The starting design is a 65-residue minibinder that lays two helices against an HD domain-containing protein from the Terrabacteria group.

Target sequence: MERYQKVAEHKKLKSYMQSIATSEKNRVFCRHNWEHLLAVARIAYILALEEEIPVSKDLIYAAALLHDIGKEAQYTRGIPHEIEGALLAEGILKDCGYLPEEIRQITEAILGHRVYRESYTDFQKLLYRADKLSRPCRDCAASAECNWSEEKKNTGVTI

Starting binder: SSEERLEMTRQVLLTLFNAAKRADEEGDRRRGDQVRAALGEAAGQLSDGVRPSEALKRKARRAAQ

Every structure and binding outcome here is computed, and none is measured. In the binder's first helix, T9, L13, L14 and F17 cover a mostly nonpolar patch around the target's P80, I83 and L87, while R5, R10 and D24 form salt bridges with the target's E90, E84 and R117, respectively. The second helix runs from the target's loop at S119 and Y120 toward its helix bearing P100, I103 and R104. Each replacement below is made in the running best, which at first is the starting design.

Problem. D33, in the binder's second helix, hydrogen-bonds to the target's S119. Does D33G strengthen the predicted hold on the target?

Solution. No, predicted binding gets weaker, and the design has no reliable pose. Glycine removes the polar side chain and tends to loosen a helix, either of which could contribute.

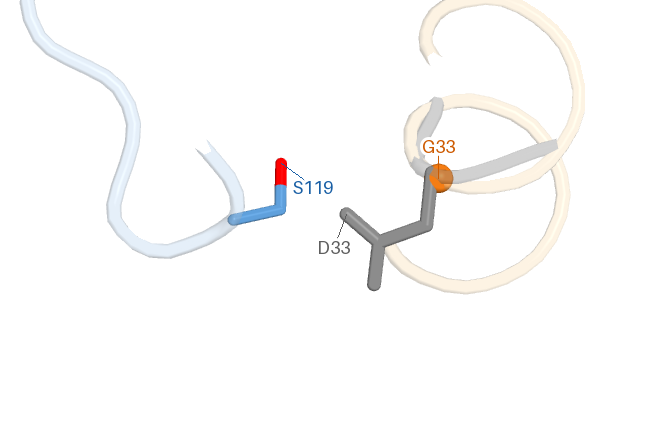
D33G is overlaid on the earlier pose near target S119, with the old side chain in gray, the new residue in orange and the target in blue. Only one of the repeated predictions is pictured each time, with dashes for its possible hydrogen bonds; a bond that most other predictions lack is treated as absent in the text.

Problem. R5, in the binder's first helix, forms a salt bridge with the target's E90 and lies near its like-charged K94. Would R5V make the binder better?

Solution. Probably not; it looks far worse. The binder cannot be placed with confidence. Short, uncharged valine cannot pair with E90, a loss that likely outweighs any relief from K94.

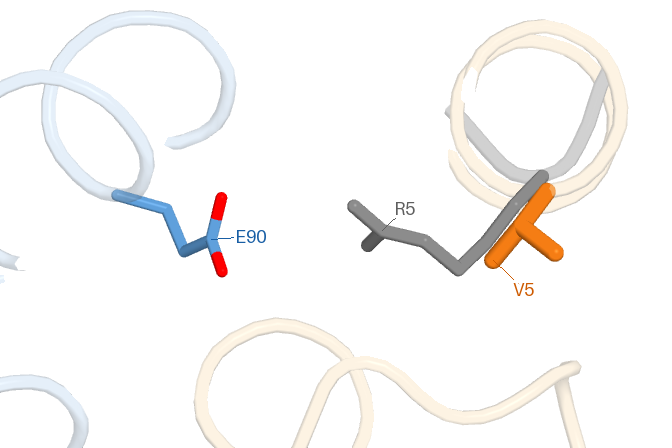
R5V is shown with target E90.

Problem. The binder's S47, late in the second helix, hydrogen-bonds to the backbone of target P100 and nestles against P100, I103 and R104. How does S47D look for binding?

Solution. Poor; predicted binding deteriorates sharply, and no dependable pose emerges. Aspartate cannot donate a hydrogen bond as serine does, and its charge is probably costly in so snug a site.

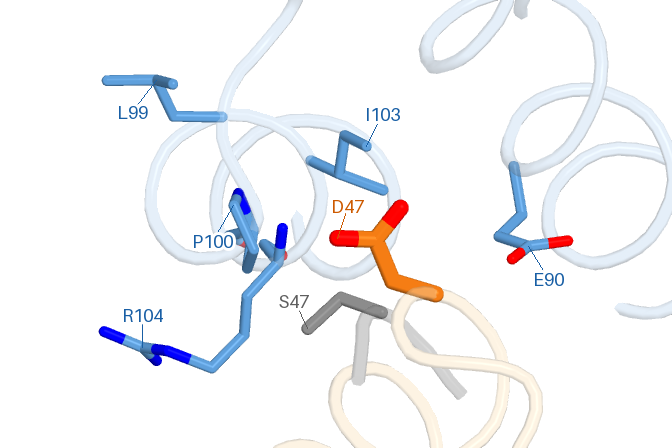
S47D is overlaid on the earlier pose among target E90, L99, P100, I103 and R104.

Problem. G49, in a binder loop, grazes the target's E90 and K94. Determine whether the G49D design retains, exceeds, or falls short of the predicted binding of the running best.

Solution. It falls far short, with no trustworthy pose to inspect. Aspartate may be repelled by E90, or the loop may need a backbone shape that glycine adopts more easily.

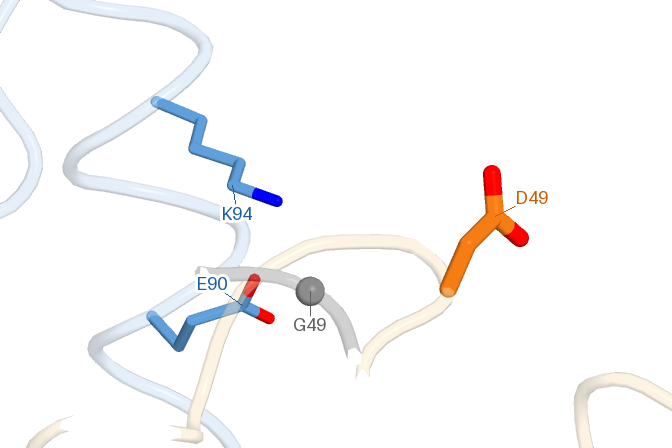
G49D is overlaid on the earlier pose beside target E90 and K94.

Problem. Return to the binder's D33 and its hydrogen bond to target S119. Would the binder be expected to bind better or worse after D33L?

Solution. Worse, apparently, and its placement is again uncertain. Leucine suits a helix well, so flexibility alone cannot explain both replacements here. The position seems to prefer a polar, perhaps acidic, side chain.

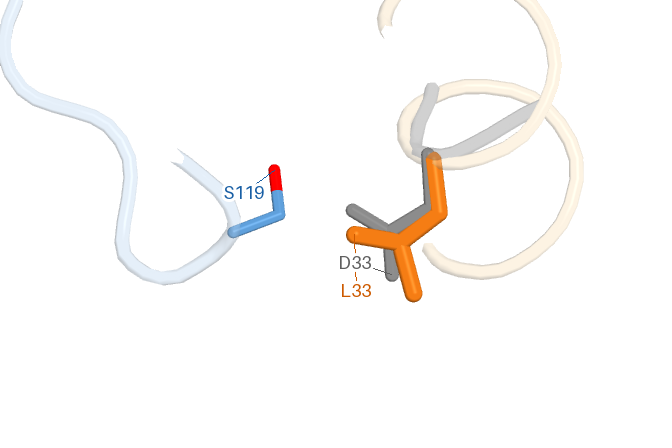
D33L is overlaid on the earlier pose next to target S119.

Problem. S2, at the start of the binder's first helix, has no consistent contact with the target. Does S2E strengthen the predicted hold?

Solution. Yes, it greatly strengthens predicted binding, and this design becomes the running best. E2 sits near the target's like-charged E90, and the binder's R36 loses its hydrogen bond to target Y120, so the contacts do not explain the gain. Glutamate might steady the start of the helix or help position the binder's R5.

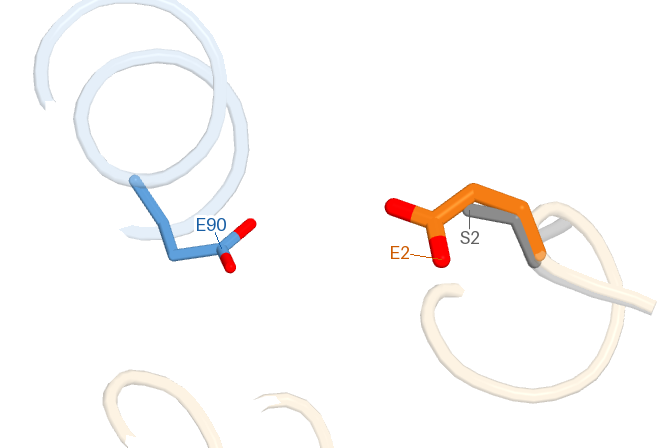
S2E is shown with target E90.

Problem. R10, in the binder's first helix, forms a salt bridge with target E84, rests on target L87 and lies near the target's positive R77. Would R10L make the binder better?

Solution. Probably not; it looks much worse, and the prediction gives no clear pose. Leucine could in principle still touch L87, which suggests that the charge pairing with E84 is what is missed.

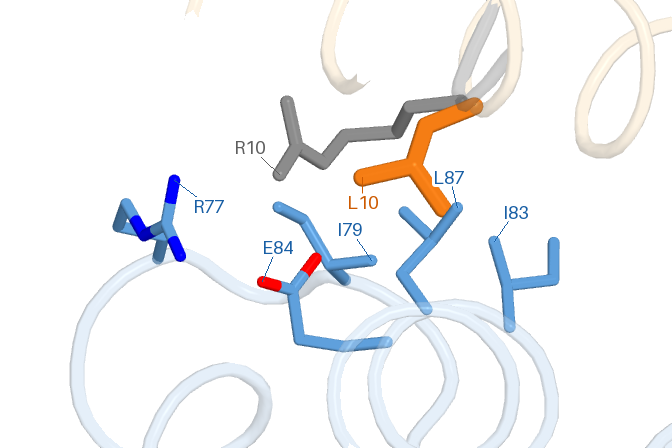
R10L is overlaid on the earlier pose among target R77, I79, I83, E84 and L87.

Problem. The binder's R5 still pairs with target E90, close to target K94. How does R5M look for binding?

Solution. Poor; computed binding drops steeply, leaving the pose unresolved. Methionine keeps much of arginine's length yet fails as valine does, which points to the positive charge as the important feature.

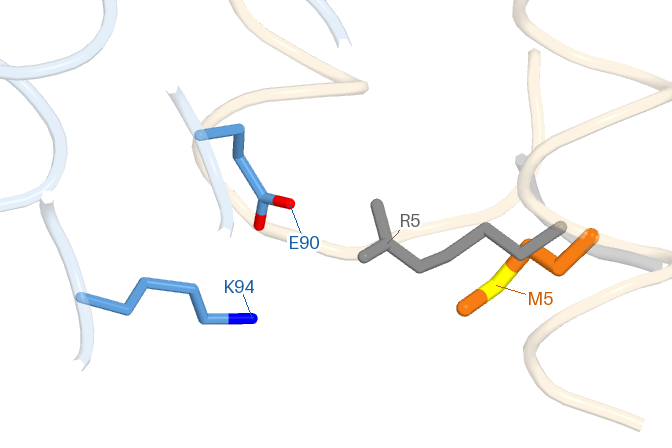
R5M is overlaid on the earlier pose near target E90 and K94.

Problem. D48, at the end of the binder's second helix, only brushes target P100. Determine whether the D48L design retains, exceeds, or falls short of the modelled binding of the running best.

Solution. It exceeds it, and D48L joins S2E in the running best. L48 also only brushes P100, so no new contact accounts for this. Leucine may help by favoring a helix more than aspartate does, or by removing a charge from the rim of the interface.

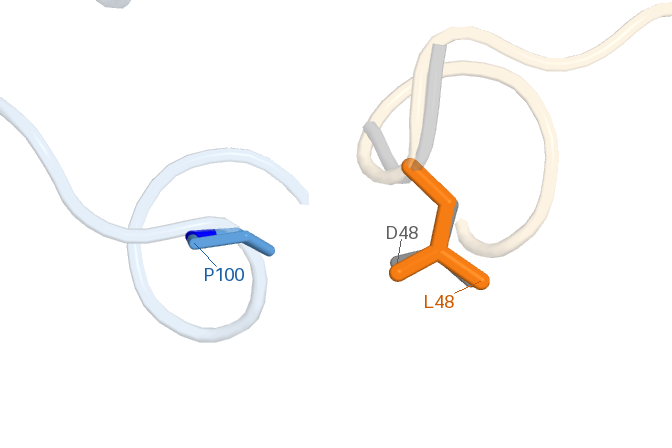
D48L is shown with target P100.

Problem. L39, in the binder's second helix, makes slight contact with target L111. Would the binder be predicted to bind better or worse after L39I?

Solution. Better, and L39I is carried forward. I39 itself still touches L111 only lightly, but the first helix's contacts shift. Binder L6 now meets target L87 and binder F17 meets target L111. Meanwhile the binder's L13, F17 and R5 draw away from the target's L87, P80 and K94, respectively. Isoleucine, which branches closer to the backbone, may subtly reseat the helices.

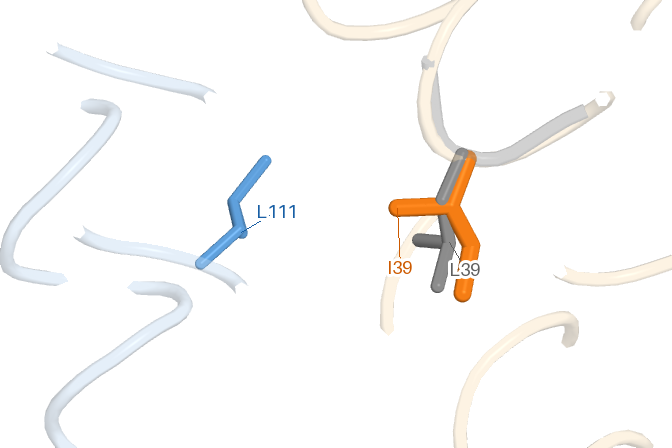
L39I is shown with target L111.

Problem. L13, in the binder's first helix, lies against the target's I83 and L111. Does L13K strengthen the predicted hold?

Solution. No, predicted binding gets far weaker, and no convincing pose remains. Lysine would bring a charge into the nonpolar center of the interface, where shedding its water is likely too expensive.

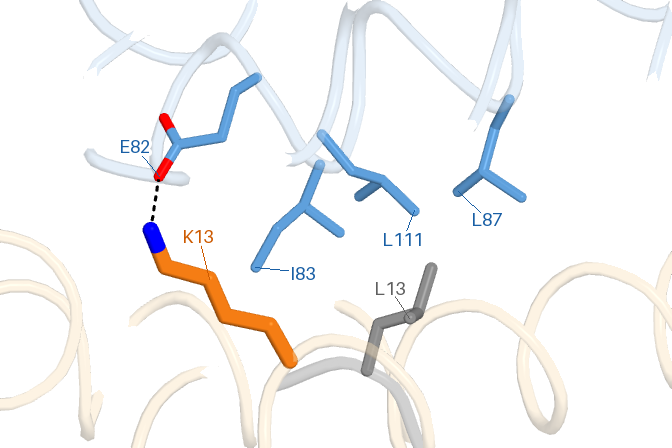
L13K is shown with target E82, I83, L87 and L111.

Problem. R36, in the binder's second helix, leans on the target's Y120 and its like-charged R117. Would R36A make the binder better?

Solution. Probably, yes, and R36A enters the running best. A36 still contacts R117 and Y120. Elsewhere, binder F17 regains target P80, binder D33 picks up its hydrogen bond to target S119, and binder R5 is again near target K94. Alanine likely removes the repulsion while preserving both the packing and the helix.

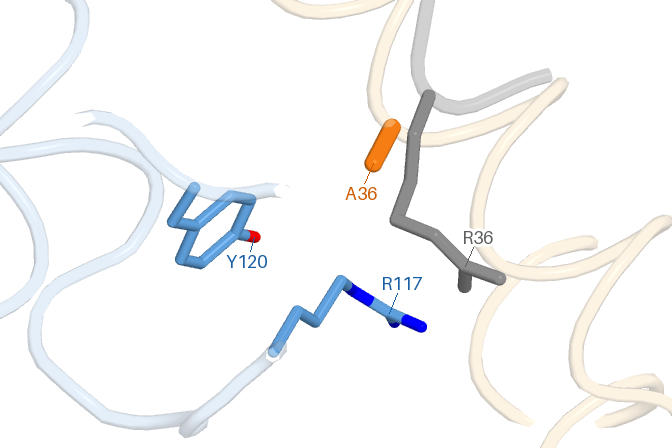
R36A is shown with target R117 and Y120.

Problem. A43, in the binder's second helix, sits against target E108. How does A43V look for binding?

Solution. Poor; predicted binding deteriorates. V43 reaches target R104 as well as E108, but the binder's F17, D33 and A36 lose their respective contacts with the target's P80, S119 and Y120. The extra bulk may wedge the binder away, gaining a local contact at the expense of distant ones.

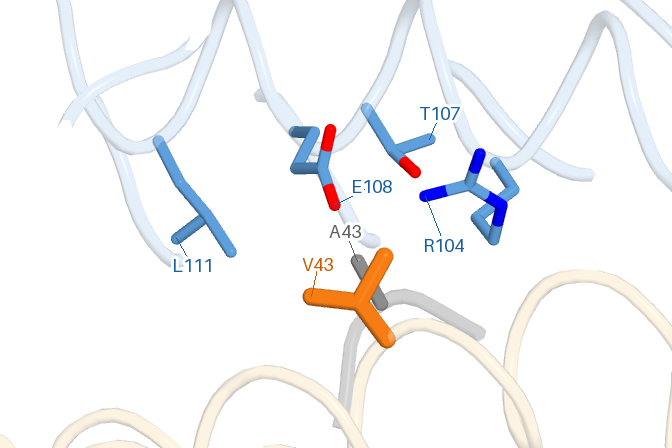
A43V is shown with target R104, T107, E108 and L111.

Problem. In the running best, binder D33 hydrogen-bonds to target S119. Determine whether the D33E design retains, exceeds, or falls short of its predicted binding.

Solution. It retains it, and the running best keeps D33. E33 preserves the bond to S119 and also touches target R117, while binder A36 loses target Y120. Set beside glycine and leucine, this suggests that an acidic group suits the position and that its exact reach matters less.

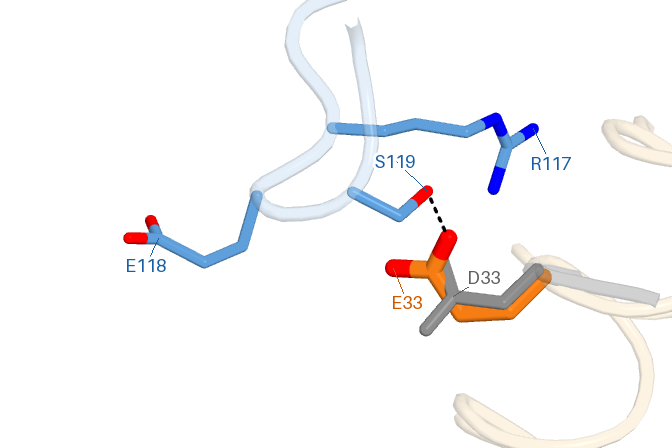
D33E is shown with target R117, E118 and S119.

Problem. G44, in the binder's second helix, is just within reach of target R104. Would the binder be expected to bind better or worse after G44Q?

Solution. Neither, it should be similar, so G44 stays. Q44 does settle against R104, but contact between two flexible polar side chains probably adds little.

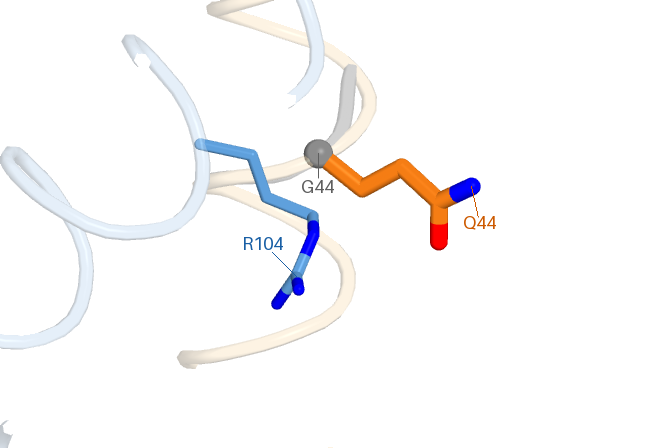
G44Q is shown with target R104.

Problem. The binder's S47 still hydrogen-bonds to the backbone of target P100 and fits against P100, I103 and R104. Does S47E strengthen the predicted hold?

Solution. No, modelled binding gets much weaker. E47 touches P100 and R104 but gives up the hydrogen bond and I103. Binder F17 also loses target P80, and binder L46 loses target T107. As with aspartate, a larger, charged group seems unable to stand in for a small hydroxyl.

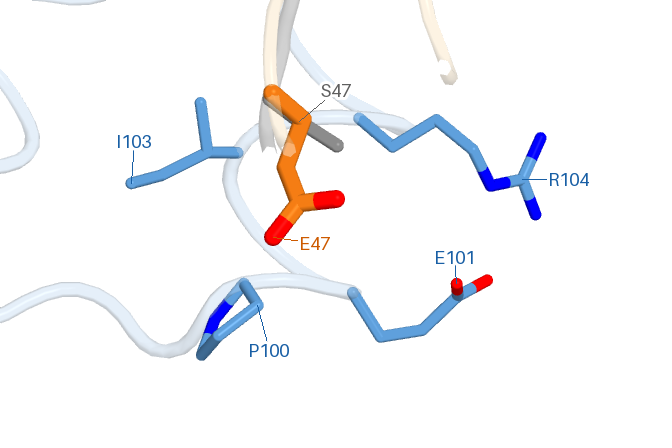
S47E is shown with target P100, E101, I103 and R104.

Problem. G32, in the binder's second helix, makes only glancing contact with target R117. Would G32Q make the binder better?

Solution. Probably not; it looks unchanged, and G32 stays. Q32 hardly engages R117 either, so the position is likely peripheral. Binder D33 loses its bond to target S119 and binder A36 loses R117, which suggests that neither contact is indispensable.

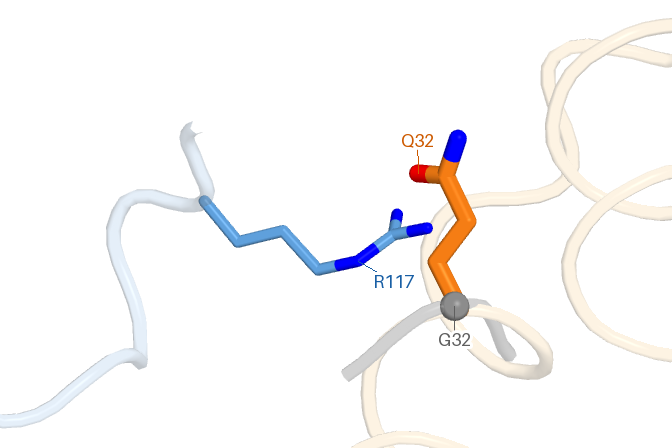
G32Q is shown with target R117.

The best design overall carries S2E, R36A, L39I and D48L. Its interface is modelled with confidence, and it is predicted to bind far better than the starting design.

Final binder: SEEERLEMTRQVLLTLFNAAKRADEEGDRRRGDQVAAAIGEAAGQLSLGVRPSEALKRKARRAAQ

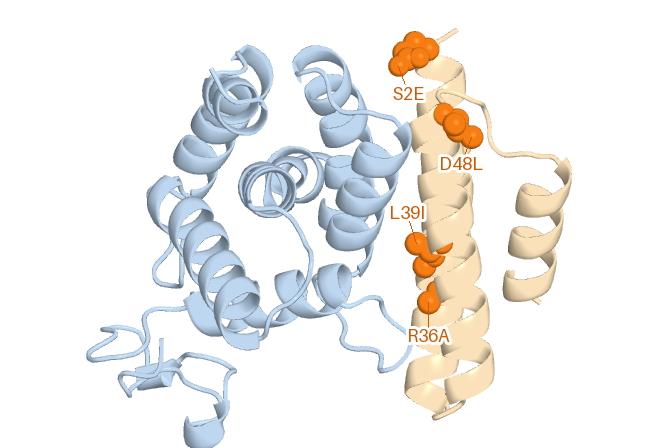
The whole final complex is shown with the target in pale blue, the binder in pale orange and the side chains changed by S2E, R36A, L39I and D48L as orange spheres.

The predictions favor a binder with a nonpolar center flanked by matched charges. The binder's L6, T9, L13, L14, F17, I39 and L46 cover the target's P80, I83, L87 and L111, and a charge at binder position 13 is strongly disfavored. Arginines at binder positions 5 and 10 pair with the target's E90 and E84, and the nonpolar replacements tried there fare badly. Facing the target's loop from R117 to Y120, the predictions favor an acidic residue at 33 and alanine over arginine at 36, alongside the untested salt bridge from binder D24.

Further along the binder's second helix, they favor small side chains: alanine over valine at 43, and serine, with its hydrogen bond to the target's backbone, over either acid at 47. Aspartate in place of the loop's G49 is also best avoided. Glutamate at 2, isoleucine at 39 and leucine at 48 each improve predicted binding with little direct contact to show for it, perhaps by shaping the binder's own helices.